The target was acyl-CoA dehydrogenase from Poribacteria bacterium.

Target sequence: MKRAREKVQKKGEKYIDYWIGRLEFGIGYLEMIFAVRQASIAETNGKPAEANYHAKIALEFACWALASYANVAQDRSDLGSIAVLNEYVHRPLKAKISEMNQ

Starting minibinder sequence: DDDDDDDDAELRRRLEIIAELVSKDSPDAIEEAAQILFDIIKKSKDPDDVGWHILRFFANTDAFELLIILLFALADYLQRQQ

A model of the two together, with the target as the first chain:
Amino acid sequence: MKRAREKVQKKGEKYIDYWIGRLEFGIGYLEMIFAVRQASIAETNGKPAEANYHAKIALEFACWALASYANVAQDRSDLGSIAVLNEYVHRPLKAKISEMNQ
Amino acid sequence: DDDDDDDDAELRRRLEIIAELVSKDSPDAIEEAAQILFDIIKKSKDPDDVGWHILRFFANTDAFELLIILLFALADYLQRQQ
Repeated sequence: MKRAREKVQKKGEKYIDYWIGRLEFGIGYLEMIFAVRQASIAETNGKPAEANYHAKIALEFACWALASYANVAQDRSDLGSIAVLNEYVHRPLKAKISEMNQ
Repeated sequence: DDDDDDDDAELRRRLEIIAELVSKDSPDAIEEAAQILFDIIKKSKDPDDVGWHILRFFANTDAFELLIILLFALADYLQRQQ
């Protein structure tokens, strides 16, 4: 009884950790999107230093979201999603920041 | 060939098509949107600049969650191409 109960609690803890990791990804993604919006507004208003500041924040949250997802990745589909997020979110943000710094 | 404004307008038009397809909540439409996105980036002369315009487009919409749906669909599409 006691050993079976402990195994169920440990399995439940892993399930909760997996859920938390996916929630952290969602939060990081939303914060990244909000920062991209702020960078876009700053660009439209002709404020390149402000746009650069917000783009750097977006990159930080993109990195955090990627790390959160990678921490709980379980299969090849998850690895493919990490690769797409790196290629189509992280790299364009990094390149844009480099462009802004010139 | 320096018609950047025409290229931006065409990109925006294609992204509007993609957003419409993703919003239909149909697996076939979402996969079609992913294929169009992949084609845009693959044929681009500057894929990182196009990537920035894609992020900016979805970040300025009420449906910014469509981008994450699209990116996961793209990951699925690319996996099947391998």

Every structure and every effect on binding came from a computer prediction, and none was measured.

The first mutant gave the binder isoleucine in place of Asp48, tyrosine in place of Trp52 and valine in place of Ala59; its predicted classification was strongly affinity-reducing. Originally, Asp48 had touched target Ala95, Trp52 had nestled against target Val36, Leu93 and Lys96, and Ala59 had met target Val36 and Arg37. The mutant could not be placed reliably, and no single substitution could be blamed.

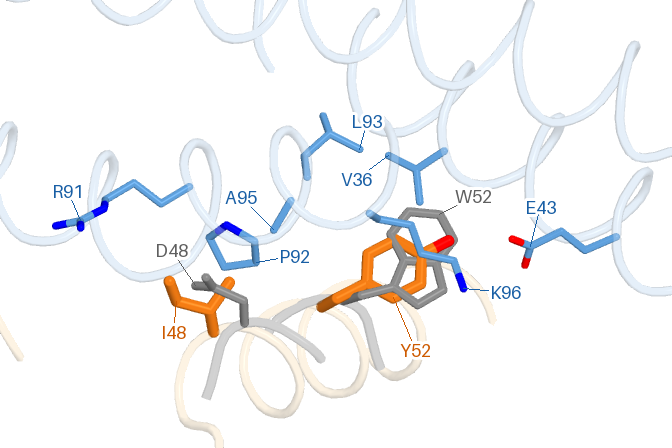
Tyrosine in place of Trp52 and isoleucine in place of Asp48, with old side chains gray, new ones orange, and target residues including Val36, Leu93 and Ala95 blue. Here and below, any dashes link polar atoms that lie close in one sampled model; the text follows the consensus of the predictions, so the two can differ.

Once the starting design had isoleucine in place of Arg56 and tyrosine in place of Thr61, the modelled interaction was undermined. Isoleucine still touched target Ser40 but lost the salt bridge to target Glu43, while position 61 lost its backbone hydrogen bond to target Arg37. Either polar link from binder helix 3 may have mattered.

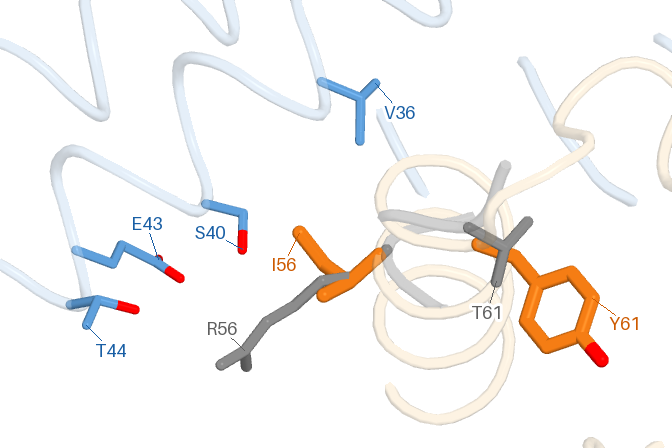
Isoleucine in place of Arg56 and tyrosine in place of Thr61, with target Ser40 and Glu43.

With isoleucine in place of Leu67, alanine in place of Ile68 and valine in place of Phe72, predicted binding strength seemed far lower than for the starting design. On binder helix 4, Leu67 had only grazed the target, but Ile68 and Phe72 had both covered target Phe25. Shrinking them plausibly removed hydrophobic packing, though no dependable complex emerged to show it.

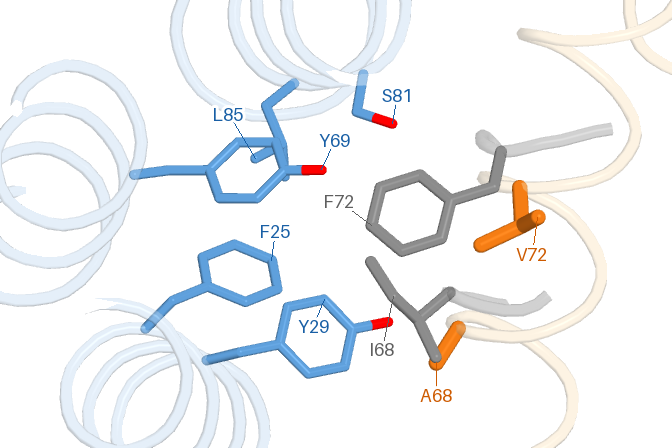
Alanine in place of Ile68 and valine in place of Phe72, with target Phe25, Tyr29 and Ser81.

Isoleucine in place of Trp52 with threonine in place of Phe64 likely disfavored complex formation, by a large computed margin. Trp52 had spanned target Val36 and Leu93, and Phe64 had rested on target Leu30 and Ile33. The binder's placement became uncertain, perhaps because smaller side chains covered these greasy patches poorly.

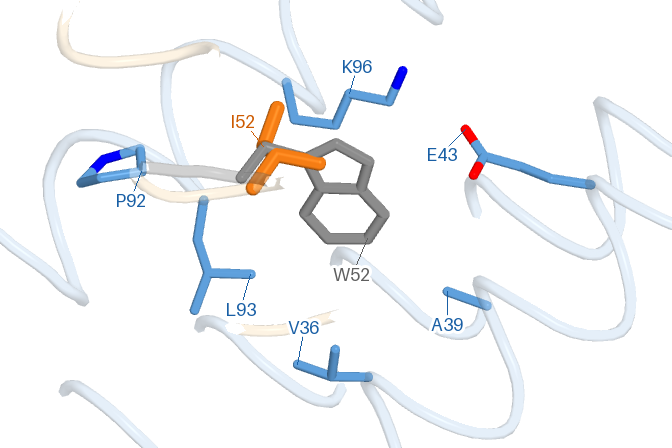
Isoleucine in place of Trp52, overlaid on the earlier design's pose, with target Val36, Leu93 and Lys96.

Phenylalanine in place of Leu67 and glutamate in place of Asp76: essentially no change in predicted binding. The ring merely brushed target Tyr29 and Val89, and position 76 lost a faint contact with target Ser77. Both positions looked peripheral, and the starting design stayed.

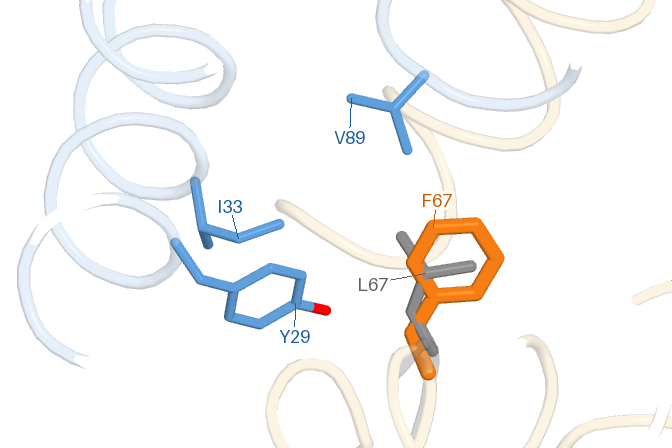
Phenylalanine in place of Leu67, with target Tyr29, Ile33 and Val89.

Now, when it came to tryptophan in place of Asp48 and glutamine in place of Asn60, predicted binding got much worse. Asp48 had sat against target Ala95, and Asn60 had hydrogen-bonded to target Ser40. The larger replacements may have fitted badly, but without a trustworthy structure the cause remained open.

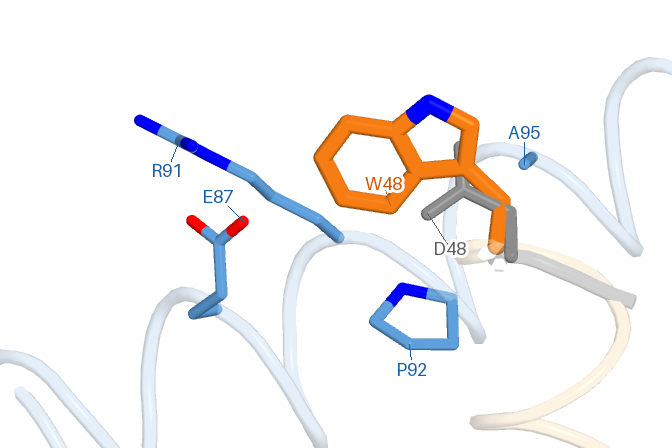
Tryptophan in place of Asp48, with target Arg91, Pro92 and Ala95.

The next mutant had threonine in place of Arg56, tryptophan in place of Leu71 and histidine in place of Phe72; the prediction classed it as affinity-reducing. Tryptophan reached beyond target Val84 to Leu85, Tyr88 and Val89. However, threonine lost the bridge to target Glu43, and histidine traded packing against target Phe25 and Ser81 for a hydrogen bond to that serine. The added contacts apparently could not compensate.

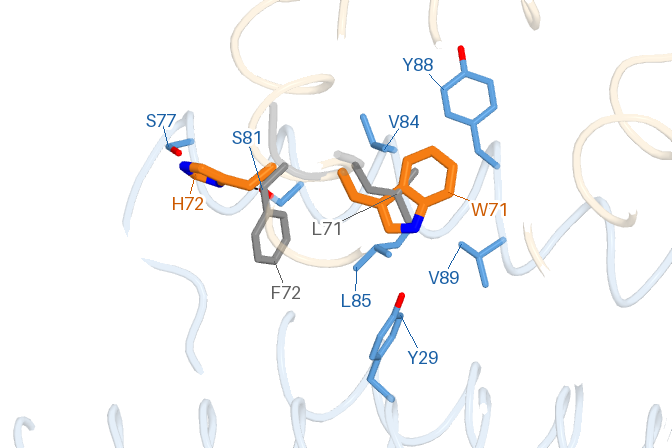
Tryptophan in place of Leu71 and histidine in place of Phe72, with target Ser81, Val84 and Tyr88.

Once the binder had glycine in place of Asn60, phenylalanine in place of Leu74 and tyrosine in place of Gln79, the computed interaction was weakened. Phenylalanine kept target Tyr88 and added target Val84, while tyrosine stayed against target Arg76. Glycine lost the hydrogen bond to target Ser40 and might have loosened binder helix 3, though its effect was not isolated.

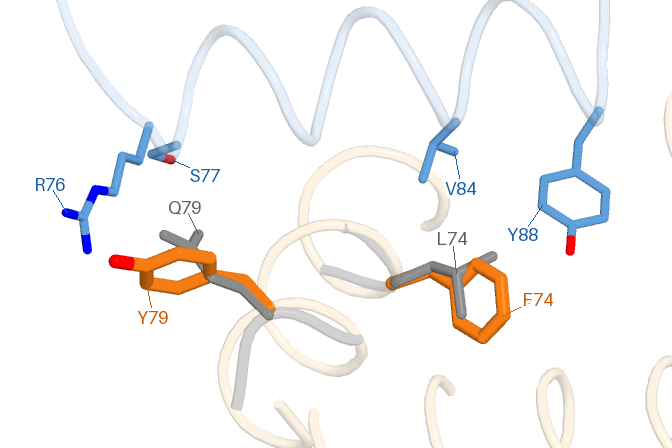
Phenylalanine in place of Leu74 and tyrosine in place of Gln79, with target Arg76, Val84 and Tyr88.

With lysine in place of Arg56 and leucine in place of Ile68, predicted binding strength seemed higher than for the starting design. Lysine preserved the bridge to target Glu43, and leucine the contacts with target Phe25 and Tyr29. Binder Asp49 no longer sat near the like charge of target Glu99, but that had also happened in losing mutants, so the contacts did not clearly explain the gain. This became the best design so far.

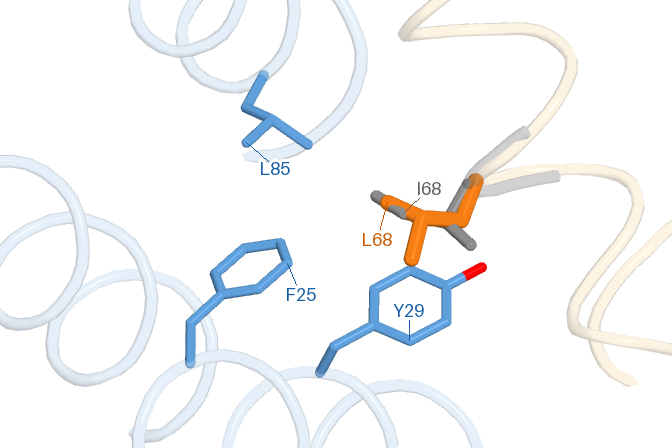
Leucine in place of Ile68, with target Phe25, Tyr29 and Leu85.

Added to that design, alanine in place of Gly51 and methionine in place of Ala59 likely disfavored complex formation, heavily so in the prediction. Gly51 had skimmed target Pro92, and Ala59 had tucked against target Val36 and Arg37. No convincing arrangement emerged, suggesting that this face of binder helix 3 had little spare room.

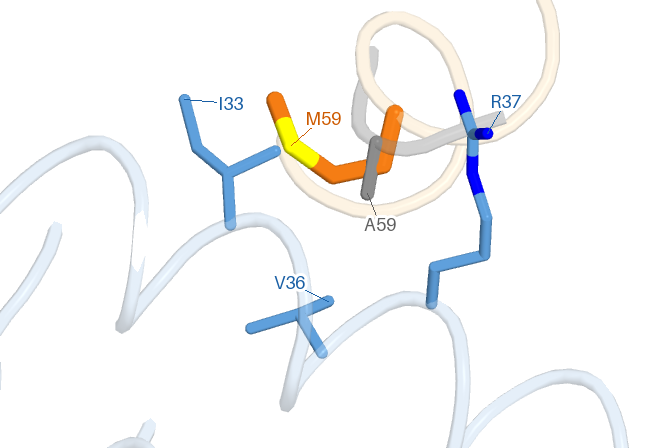
Methionine in place of Ala59, with target Ile33, Val36 and Arg37.

Proline in place of Asp48 and leucine in place of Ala59: a far worse predicted binder. In the best design so far, Asp48 formed a salt bridge with target Arg91. Proline removed that charge, and leucine may have crowded target Val36 and Arg37, but the complex was too uncertain to tell.

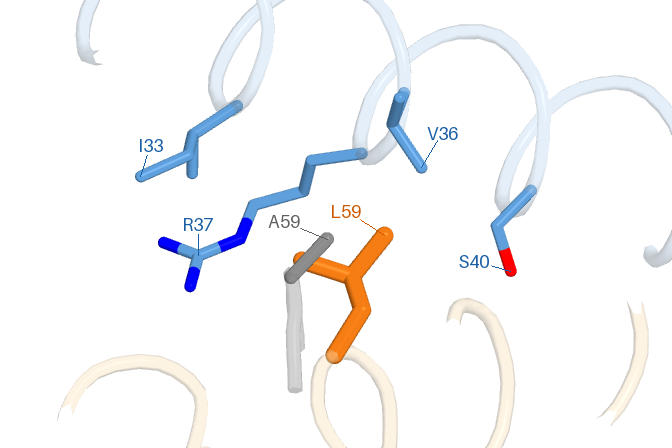
Leucine in place of Ala59, with target Val36, Arg37 and Ser40.

Now, when it came to valine in place of Pro47, glutamate in place of Phe64 and phenylalanine in place of Leu74, predicted binding got better. Proline had scarcely reached target Arg91, whereas valine leaned on target Tyr88. Glutamate gave up target Leu30 but paired with the positive target Arg37, and phenylalanine again added target Val84. All three were carried forward with shared credit; Phe74 had also appeared in a losing mutant.

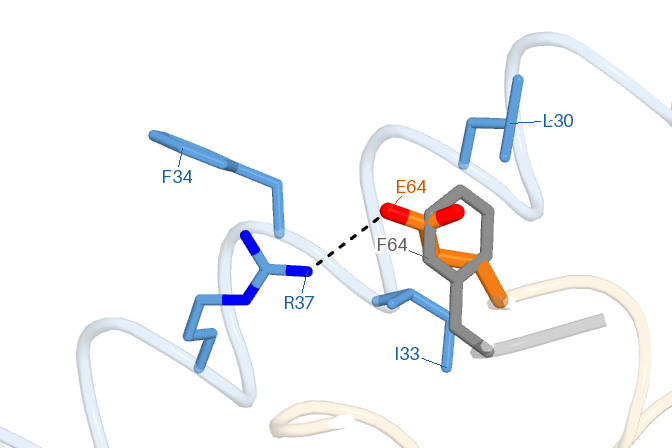
Glutamate in place of Phe64, with target Leu30, Ile33 and Arg37.

The following mutant added leucine in place of Asn60 and glycine in place of Ala63; its computed classification was affinity-enhancing. Leucine replaced the hydrogen bond to target Ser40 with packing, while position 63 had no lasting contact before or after. Binder Trp52 lost a hydrogen bond to target Glu43, but binder Asp62 gained a salt bridge to target Arg37 and binder Glu64 reached target Leu30. Perhaps the turn between the binder's helices had settled differently. Both substitutions were kept.

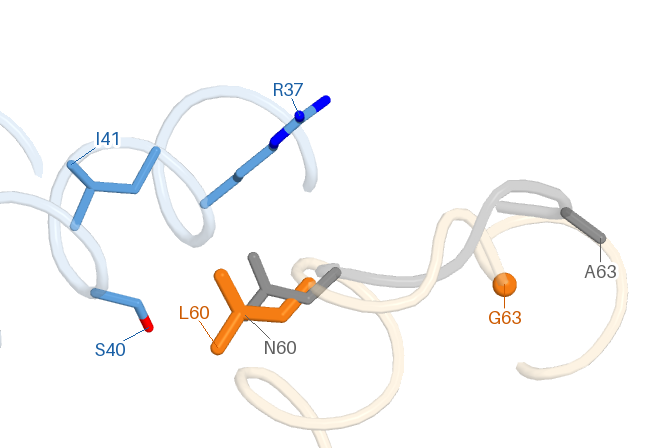
Leucine in place of Asn60 and glycine in place of Ala63, with target Arg37, Ser40 and Ile41.

Once the binder had phenylalanine in place of Leu37 and methionine in place of Leu71, the modelled interaction was preserved much as in the best design so far. Phenylalanine, on binder helix 2, newly reached target Tyr88, and methionine extended from target Val84 to Leu85 and Val89. The extra contacts brought no evident benefit, and neither substitution was retained.

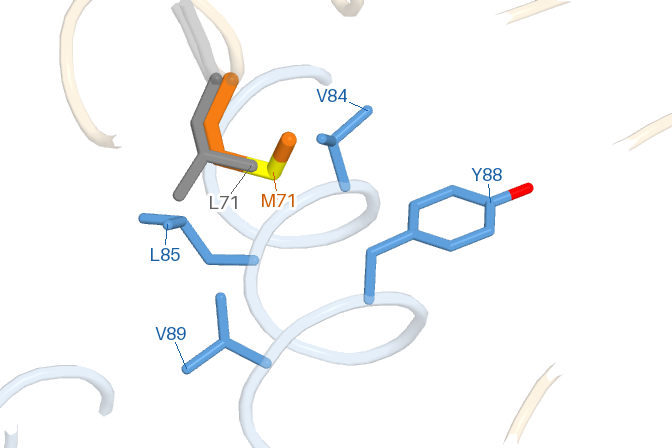
Methionine in place of Leu71, with target Val84, Leu85 and Val89.

With glutamate in place of both Asp76 and Arg80, expected binding strength seemed about level with the best design so far. Position 76 still only brushed target Ser77, and position 80 had no stable partner either way, which probably explained the indifference. These substitutions were left behind.

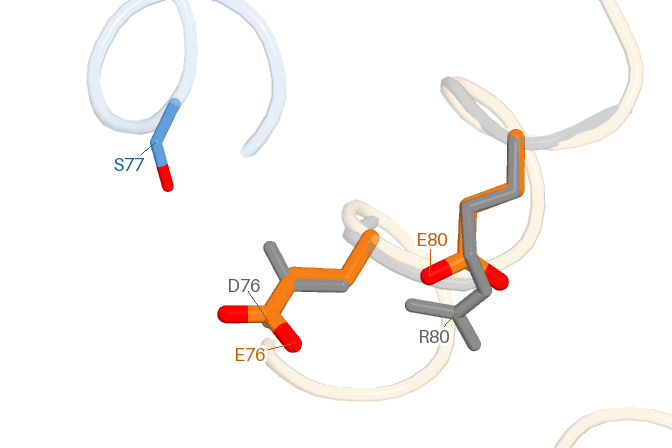
Glutamate in place of Asp76 and Arg80, with target Ser77.

Valine in place of Leu68 with aspartate in place of Phe74 likely disfavored complex formation, and the predicted drop was large. Valine kept leucine's partners, but aspartate exchanged packing against target Val84 and Tyr88 for a hydrogen bond to that tyrosine. Binder Val47 and Asp48 also lost packing. A charge on this hydrophobic patch seemed the likelier culprit, though it was not tried alone.

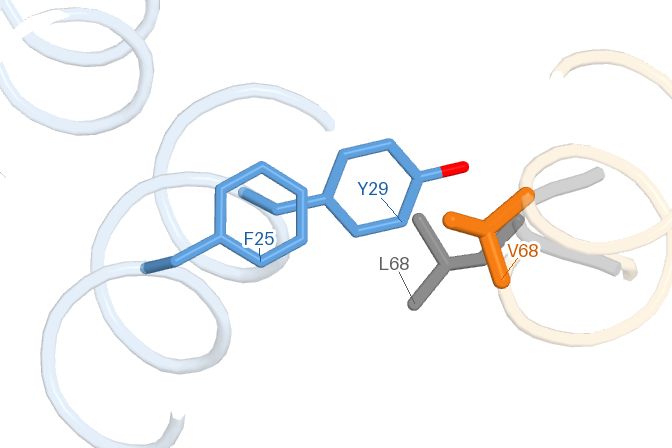
Valine in place of Leu68, with target Phe25 and Tyr29.

The best design overall was the thirteenth mutant, carrying Val47, Lys56, Leu60, Gly63, Glu64, Leu68 and Phe74. It was predicted to bind far better than the start, with a confidently modelled interface.

Final sequence: DDDDDDDDAELRRRLEIIAELVSKDSPDAIEEAAQILFDIIKKSKDVDDVGWHILKFFALTDGEELLLILLFAFADYLQRQQ

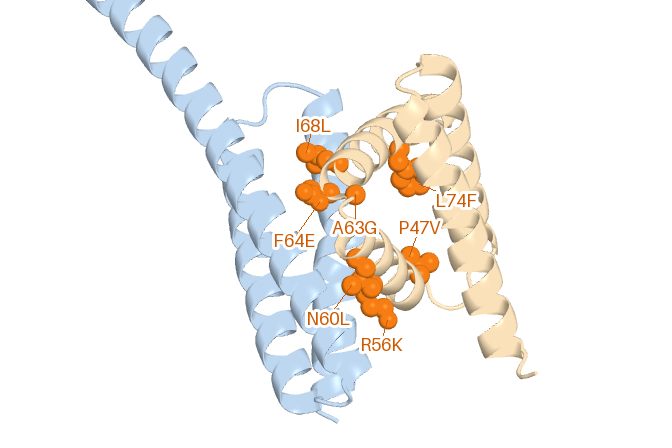
The final complex, with the target pale blue, the binder pale orange and side chains that differ from the start as orange spheres.

So what did this target want? The predictions favored hydrophobic packing from binder helices 3 and 4: Trp52 and Leu55 against target Leu93, Leu68 and Phe72 against target Phe25, and Leu71, Phe74 and Ala75 against target Val84. Binder Ile41, Val47 and Phe74 gathered around target Tyr88. Complementary charges accompanied that packing, with binder Lys56 facing target Glu43, binder Asp48 facing target Arg91, and binder Asp62 and Glu64 facing target Arg37. Near the binder's turn, Leu60 and Gly63 were favored as a pair.

The predictions argued against enlarging binder Ala59, replacing Asp48, shrinking Trp52 or Phe72, removing the positive charge at 56, or putting an acid at 74. Because substitutions always came in groups, each preference remained an inference. Extra bulk at binder positions 67 and 71 showed no benefit, and the favored designs combined well-fitted hydrophobic side chains with matching charges.